The target is a DUF5753 domain-containing protein from Streptomyces.

Target sequence: MAAHFEAALALEQQASVIREFALSFVPGILQTEAYADAVLRDAAYPPLGKEERARAVATRLDRARILTDPVNPVVWALIDEAVLRRPVGGPEVMADQIMHLVRLVEGERVRVHVVPLSLGGHPLMVSMVSLMWFEDQPPVVYVEALHTGTVHDEPALVERFQATYHLVLGDSLPQKESLALMRSIAKDYGHHE

Starting minibinder sequence: SRREKLFEKALEALKEHGDEGYDELKEAFDEWLKDPNNKEAFRIVFRVALKAIFSKYYSLYRI

Co-folded model of the target and the binder:
């Protein structure tokens, strides 16, 4: 486990830009400890033992070390509004998770755009994707499905994913409105100043 | 070098668990080592490493 994680992290750290689309859960690099614990408790199959879950949470939090570099990678997240309204871990955990996103955006380390429920359906809804750009390598796309993930590097396919992402980004809330909506949802969960 | 250590981490991960992709990555890595400044050789080994590592091991750590 540790060797595979270290290799994956080292490869991910080579990216200059990462653009994620979140359909179900807040992207892992943006998760709080309590949210990550709830995600793994609810979504891991076969179920993790308590000690194994604690190690997986620690590993996921280590991944956020990518964010400590102030320049690279540039991180964007398109987050479906449904992700924010699903109270993973309960209202208190979810409120803290949303305010963590707000702080990352205010600190200018991450860009977040919310895909509003009022848009209805859109082409990214079929799966979670992560687009990765590199300074001296062709871009790739990672597509995650239940119990599996696939990296695509064929140029025509990667370009189709990029076009899909840009189309949905263009229909999403601007960052300022995305922040306002995130604060409003956190308040609905019971967050107070 | 940092690039060599990057691919050595990937090779060790694949070898330790008997994973498919080890032979392909090893071949690309050895070819790149013949001329480490060759940009095309670097692109090939990097792409092979990404596919081998991310396709198999990244799933639970992405969400």
């Amino acid at each position: 486990m540790a060797a595979h994680f270290e290799a994956a992290l080292a490869l991910e750290q080579q990216a200059s830009v990462i653009r994620e689309f979140a359909l179900s859960f807040v992207p892992g690099i943006l998760q709080t400890e309590a949210y990550a614990d709830a995600v793994l408790r609810d979504a891991a199959y076969p179920p993790l033992g308590k000690e194994e879950r604690a190690r997986a949470v620690a590993t996921r939090l280590d991944r956020a070390r990518i964010l400590t570099d102030p320049v690279n990678p540039v991180v964007w997240a398109l987050i479906d509004e449904a992700v924010l309204r699903r109270p993973v871990g309960g209202p208190e955990v979810m409120a803290d998770q949303i305010m963590h996103l707000v702080r990352l955006v205010e600190g200018e380390r991450v860009r977040v755009h919310v895909v509003p429920l009022s848009l209805g359906g859109h082409p990214l809804m079929v799966s979670m994707v992560s687009l990765m750009w590199f300074e001296d390598q062709p871009p790739v796309v990672y597509v995650e499905a239940l119990h599996t993930g696939t990296v695509h590097d064929e140029p025509a396919l990667v370009e189709r994913f990029q076009a899909t992402y840009h189309l949905v980004l263009g229909d999403s809330l601007p960052q300022k409105e995305s922040l306002a909506l995130m604060r409003s949802i956190a308040k609905d969960y019971g967050h107070h100043e | 070098s940092r690039r060599e250590k990057l691919f050595e981490k990937a090779l060790e991960a694949l070898k330790e668990h008997g994973d498919e992709g080890y032979d392909e990555l090893k071949e690309a890595f050895d070819e790149w080592l013949k001329d480490p400044n060759n940009k095309e050789a670097f692109r090939i080994v990097f792409r092979v490493a990404l596919k081998a590592i991310f396709s198999k091991y990244y799933s639970l750590y992405r969400i």

All structures and outcomes here are computed predictions, and none has been tested by experiment.

## Round 1: position 62

The first mutation is R to I at position 62, in the binder's tail. R62 forms salt bridges with target E12 and E20 and hydrogen-bonds to S130, but lies near the like-charged target R63.

The change is predicted to be neutral, so the starting design remains the parent. I62 rests against target M128, V129, S130, Y142 and E144. These contacts, with relief from charge repulsion, may offset the lost salt bridges.

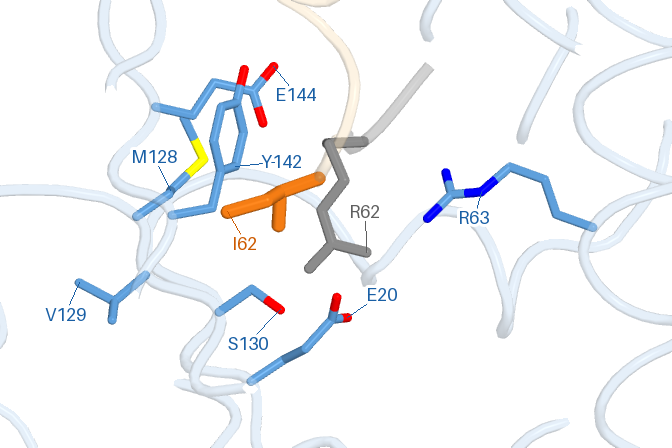
R to I at position 62 near target E20, R63, M128 and Y142, with the old side chain gray, the new one orange and target residues blue. In every panel, a dashed line is a polar contact in that particular model; the text follows the consensus of the predictions, so the two can differ.

## Round 2: position 51

Binder K51, in the third helix, touches target V151 and forms a salt bridge with D153. The mutation is K to V at position 51.

This is predicted to be strongly deleterious and is dropped. The variant has no reliable modelled placement on the target. Valine cannot pair with D153 and suits helices less well, either of which could matter.

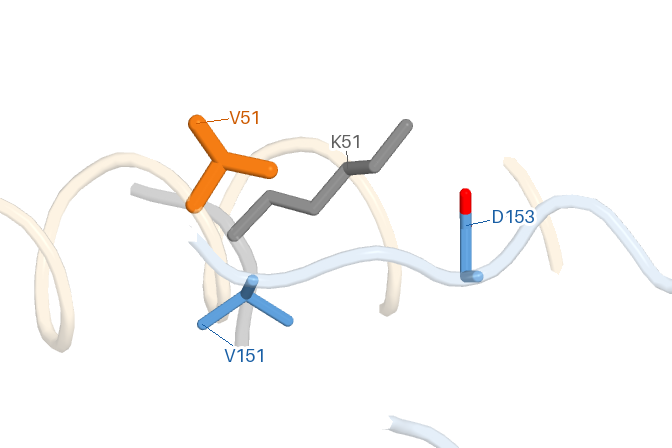
K to V at position 51, with target V151 and D153.

## Round 3: position 46

Next comes F to P at position 46. The binder's phenylalanine lies against target L11, Q14, F134 and Q137.

The predicted effect is severely deleterious, and F46 stays. No dependable binding arrangement emerges, probably because proline both removes a large nonpolar surface and disrupts the helix backbone.

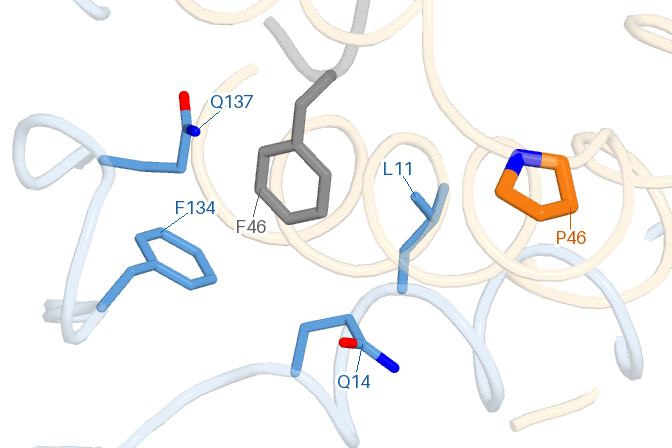
F to P at position 46, overlaid on the parent's pose beside target L11, Q14, F134 and Q137.

## Round 4: position 59

The mutation S to H at position 59 replaces a binder serine that hydrogen-bonds to target E144.

It is predicted to be beneficial, and this variant becomes the parent. H59 contacts target E144, H147 and T148, hydrogen-bonds to the backbone of H147, and bonds through its own backbone to Y142. The larger polar ring seems to reach surface that serine leaves unused.

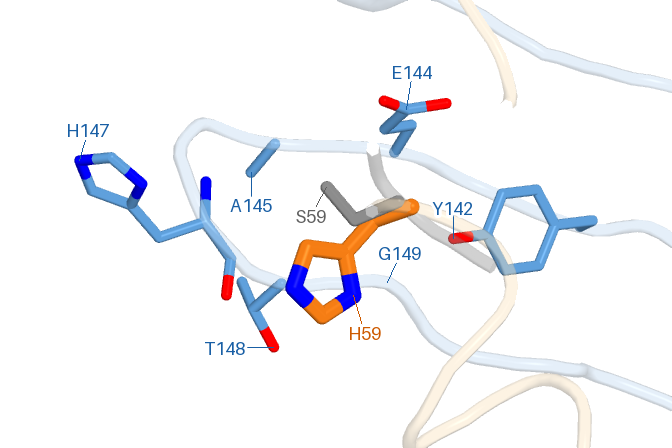
S to H at position 59, with target Y142, E144, H147 and T148.

## Round 5: position 63

In the parent, the terminal I63 touches target F25 and M128, and its backbone hydrogen-bonds to target R60. The mutation is I to L at position 63.

The prediction is neutral, leaving the parent unchanged. Leucine loses M128 but keeps F25 and the backbone bond, suggesting that exact side-chain shape matters little here.

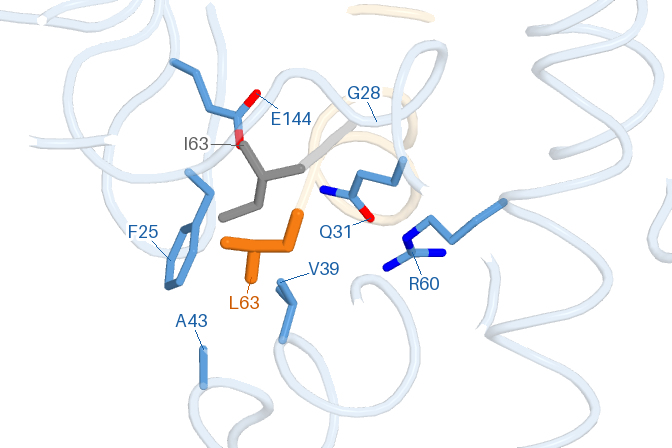
I to L at position 63, near target F25 and R60.

## Round 6: position 60

This round tests L to E at position 60, where the binder's leucine only grazes target H4 and R60.

The mutation is predicted to be strongly deleterious and is discarded. The complex can no longer be modelled with confidence, which leucine's sparse contacts do not explain.

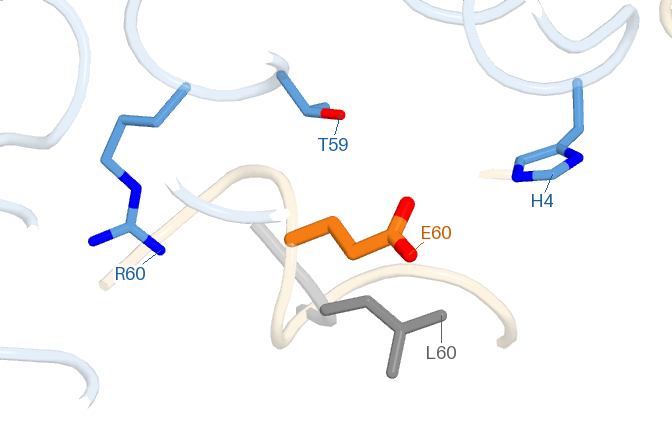
L to E at position 60, beside target H4, T59 and R60.

## Round 7: positions 10 and 55

Two binder mutations come together: A to V at position 10 and S to N at position 55. A10 brushes target A7, while S55 sits lightly against target G149, T150 and V151.

The pair is predicted to be beneficial, and both are carried forward. V10 meets target L11, and N55 hydrogen-bonds to the backbone of target V151. Each plausibly firms up a loose contact, but their contributions cannot be separated.

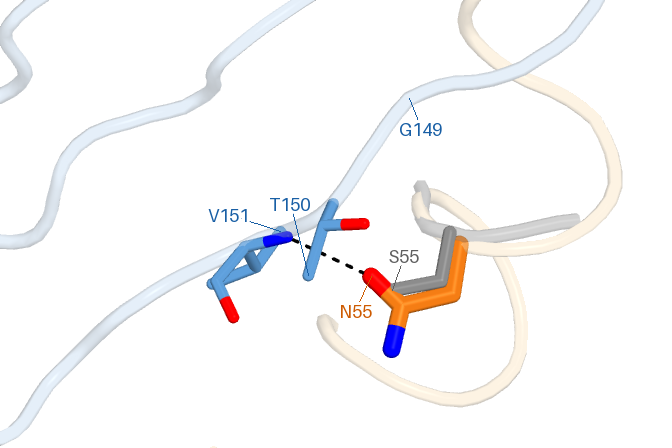
S to N at position 55, with target G149, T150 and V151.

## Round 8: position 62

The mutation is R to F at position 62. In the current parent, R62 forms salt bridges with target E20 and E144, touches Y142 and makes a backbone hydrogen bond with G28.

A strongly deleterious effect is predicted, so arginine stays. F62 only skims target E12, G28 and R63, and binder H59 loses contact with E144. Unlike isoleucine in round 1, the rigid ring appears to find little to replace the salt bridges.

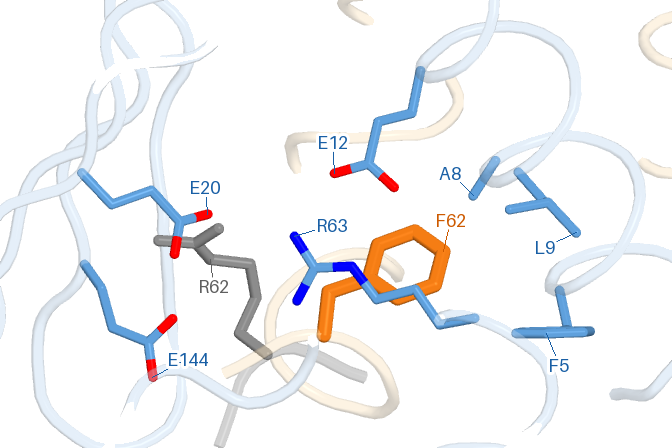
R to F at position 62, among target E12, E20, R63 and E144.

## Round 9: position 58

Binder Y58 hydrogen-bonds to target E12 and R63 and lies against M132 and Y142. This round makes Y to R at position 58.

The change is predicted to be highly deleterious and is rejected. No trustworthy docked structure results. Although arginine could pair with E12, it lacks the aromatic ring and may be repelled by target R63.

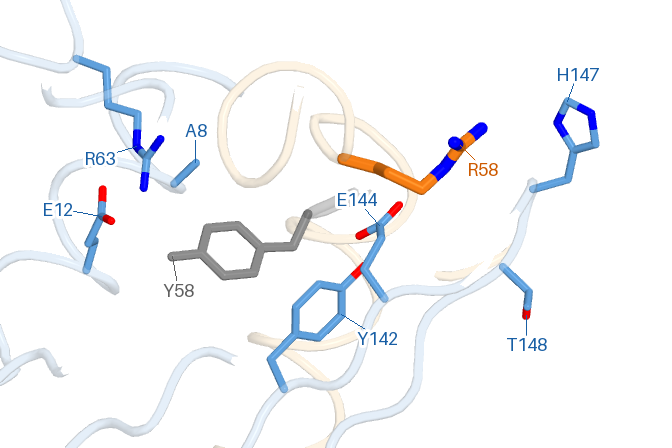
Y to R at position 58, with target E12, R63 and Y142.

## Round 10: position 42

The mutation F to Y at position 42 adds a hydroxyl to a binder ring that has only glancing contact with target D136 and Q137.

It is predicted to be beneficial and joins the parent. Y42 touches the same residues just as lightly. A hydroxyl may suit this polar edge, but the contacts do not account for the gain.

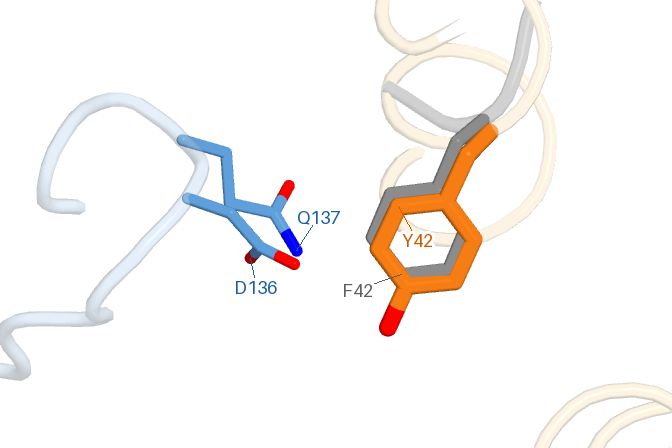
F to Y at position 42, beside target D136 and Q137.

## Round 11: position 48

Binder V48 makes no consistent contact with the target. The mutation is V to I at position 48.

The predicted result is neutral, and the parent keeps valine. I48 also stays clear of the target, so its extra carbon probably has little to act on.

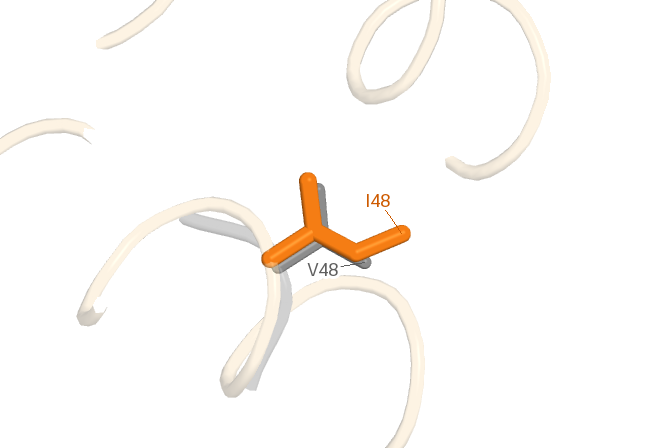
V to I at position 48, with no target residue close enough to draw.

## Round 12: position 62

R to F at position 62 is tried again, now in the parent carrying Y42. Binder R62 still pairs with target E20 and E144 and contacts Y142 and G28.

It is predicted to be deleterious, though less severely than before, and is not kept. F62 rests only against target R63, which again seems a poor exchange for arginine's contacts.

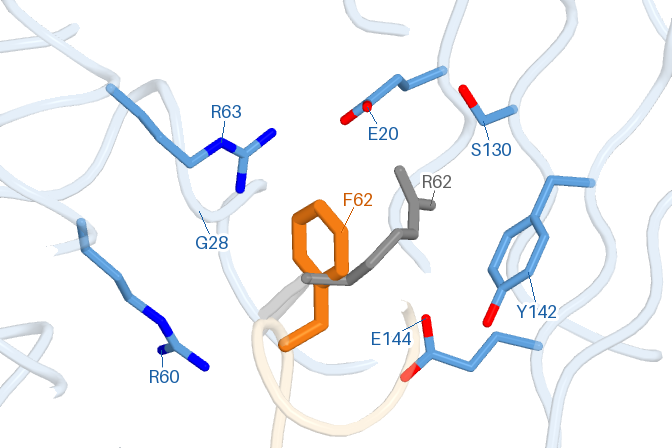
R to F at position 62, near target E20, R63, Y142 and E144.

## Round 13: positions 17 and 59

This round combines H to L at position 17 with H to P at position 59. Binder H17 touches target H4, while binder H59 engages target Y142, E144, H147 and T148.

Together they are predicted to be deleterious, and both histidines remain. L17 still touches H4, but P59 retains only T148. Proline lacks both the polar ring and a backbone NH, making it the likelier cause, although neither mutation is tested alone.

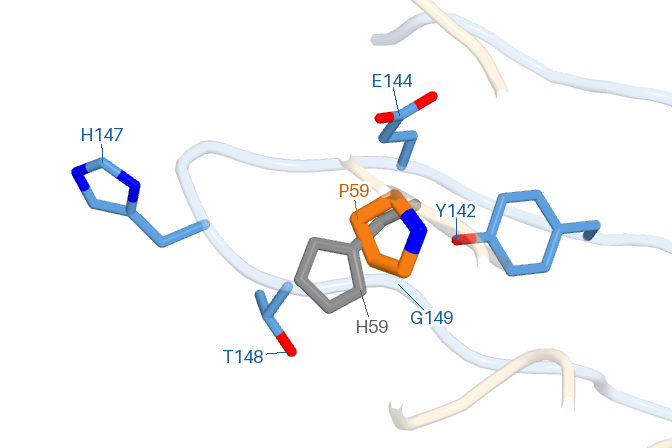
H to P at position 59, with target Y142, E144, H147 and T148.

## Round 14: position 58

The mutation is Y to H at position 58, where the binder's tyrosine links target E12, R63, M132 and Y142.

The prediction is deleterious, so the parent stands. H58 keeps only the Y142 contact. Its smaller ring probably preserves some packing but cannot reach tyrosine's hydrogen-bond partners.

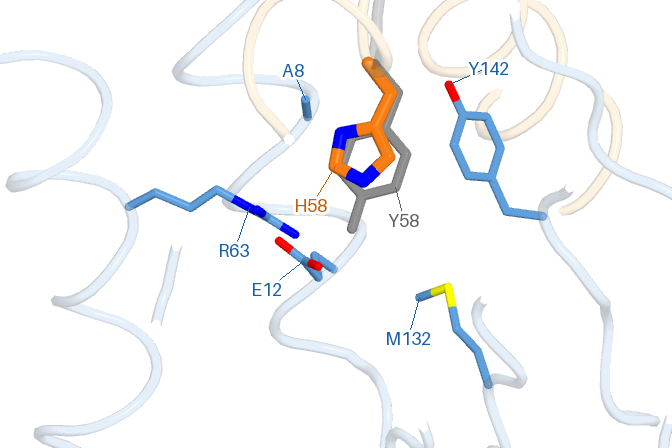
Y to H at position 58, among target E12, R63, M132 and Y142.

## Round 15: positions 43 and 54

The mutations are R to K at position 43 and F to I at position 54. Binder R43 touches target Q137 and hydrogen-bonds to the backbone of D136. Binder F54 nestles among target A8, L11, E12, M132, Y142 and V151.

The combination is predicted to be strongly deleterious and is dropped. K43 touches only target P138, and I54 loses L11, E12 and M132. An underfilled nonpolar site and a lost hydrogen bond could both contribute.

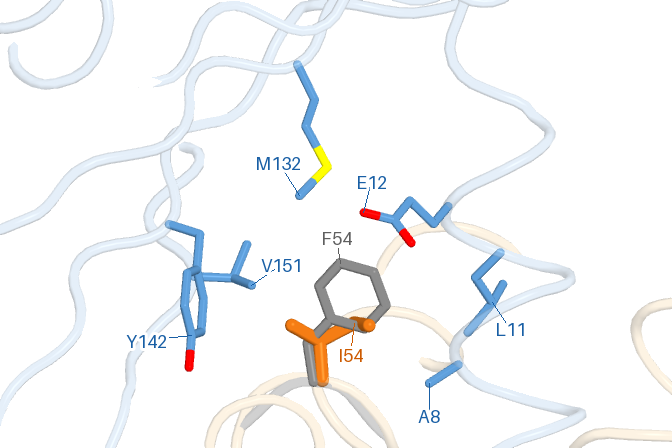
F to I at position 54, with target A8, L11, E12, M132, Y142 and V151.

## The resulting design

The best design is the parent from round 10, carrying V10, Y42, N55 and H59. It is predicted to be a large improvement on the start, with a confidently modelled interface.

Final sequence: SRREKLFEKVLEALKEHGDEGYDELKEAFDEWLKDPNNKEAYRIVFRVALKAIFNKYYHLYRI

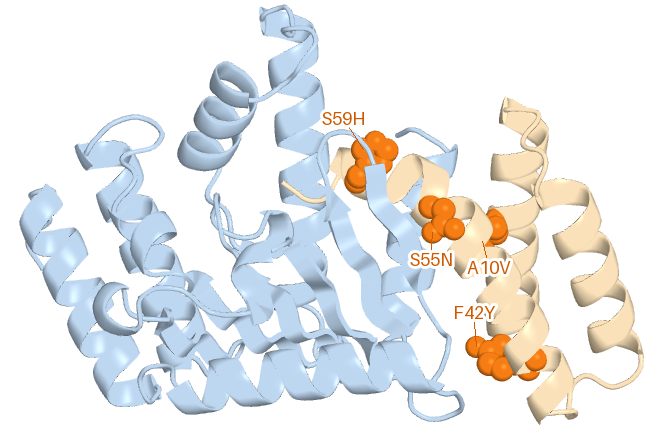
The final complex, with the target pale blue, the binder pale orange and side chains that differ from the start as orange spheres.

## What this target wants

The predictions favor a binder whose third helix lays large nonpolar side chains across the target. F46, L50, I53 and F54 cover the surface around target L11, F134, V140 and V151, while Y58 combines aromatic packing with hydrogen bonds to target E12 and R63.

Around this core, they favor lysine at binder position 51 facing target D153, histidine at 59 reaching toward target H147, and tyrosine at 42. V10 and N55 are supported as a pair. Arginine suits binder position 62, although isoleucine does about as well in the starting design, and positions 48 and 63 accept the conservative swaps tried.

The predictions argue against proline in the binding helix, valine at 51, arginine or histidine at 58, glutamate at 60, phenylalanine at 62, and shrinking positions 43 and 54 together.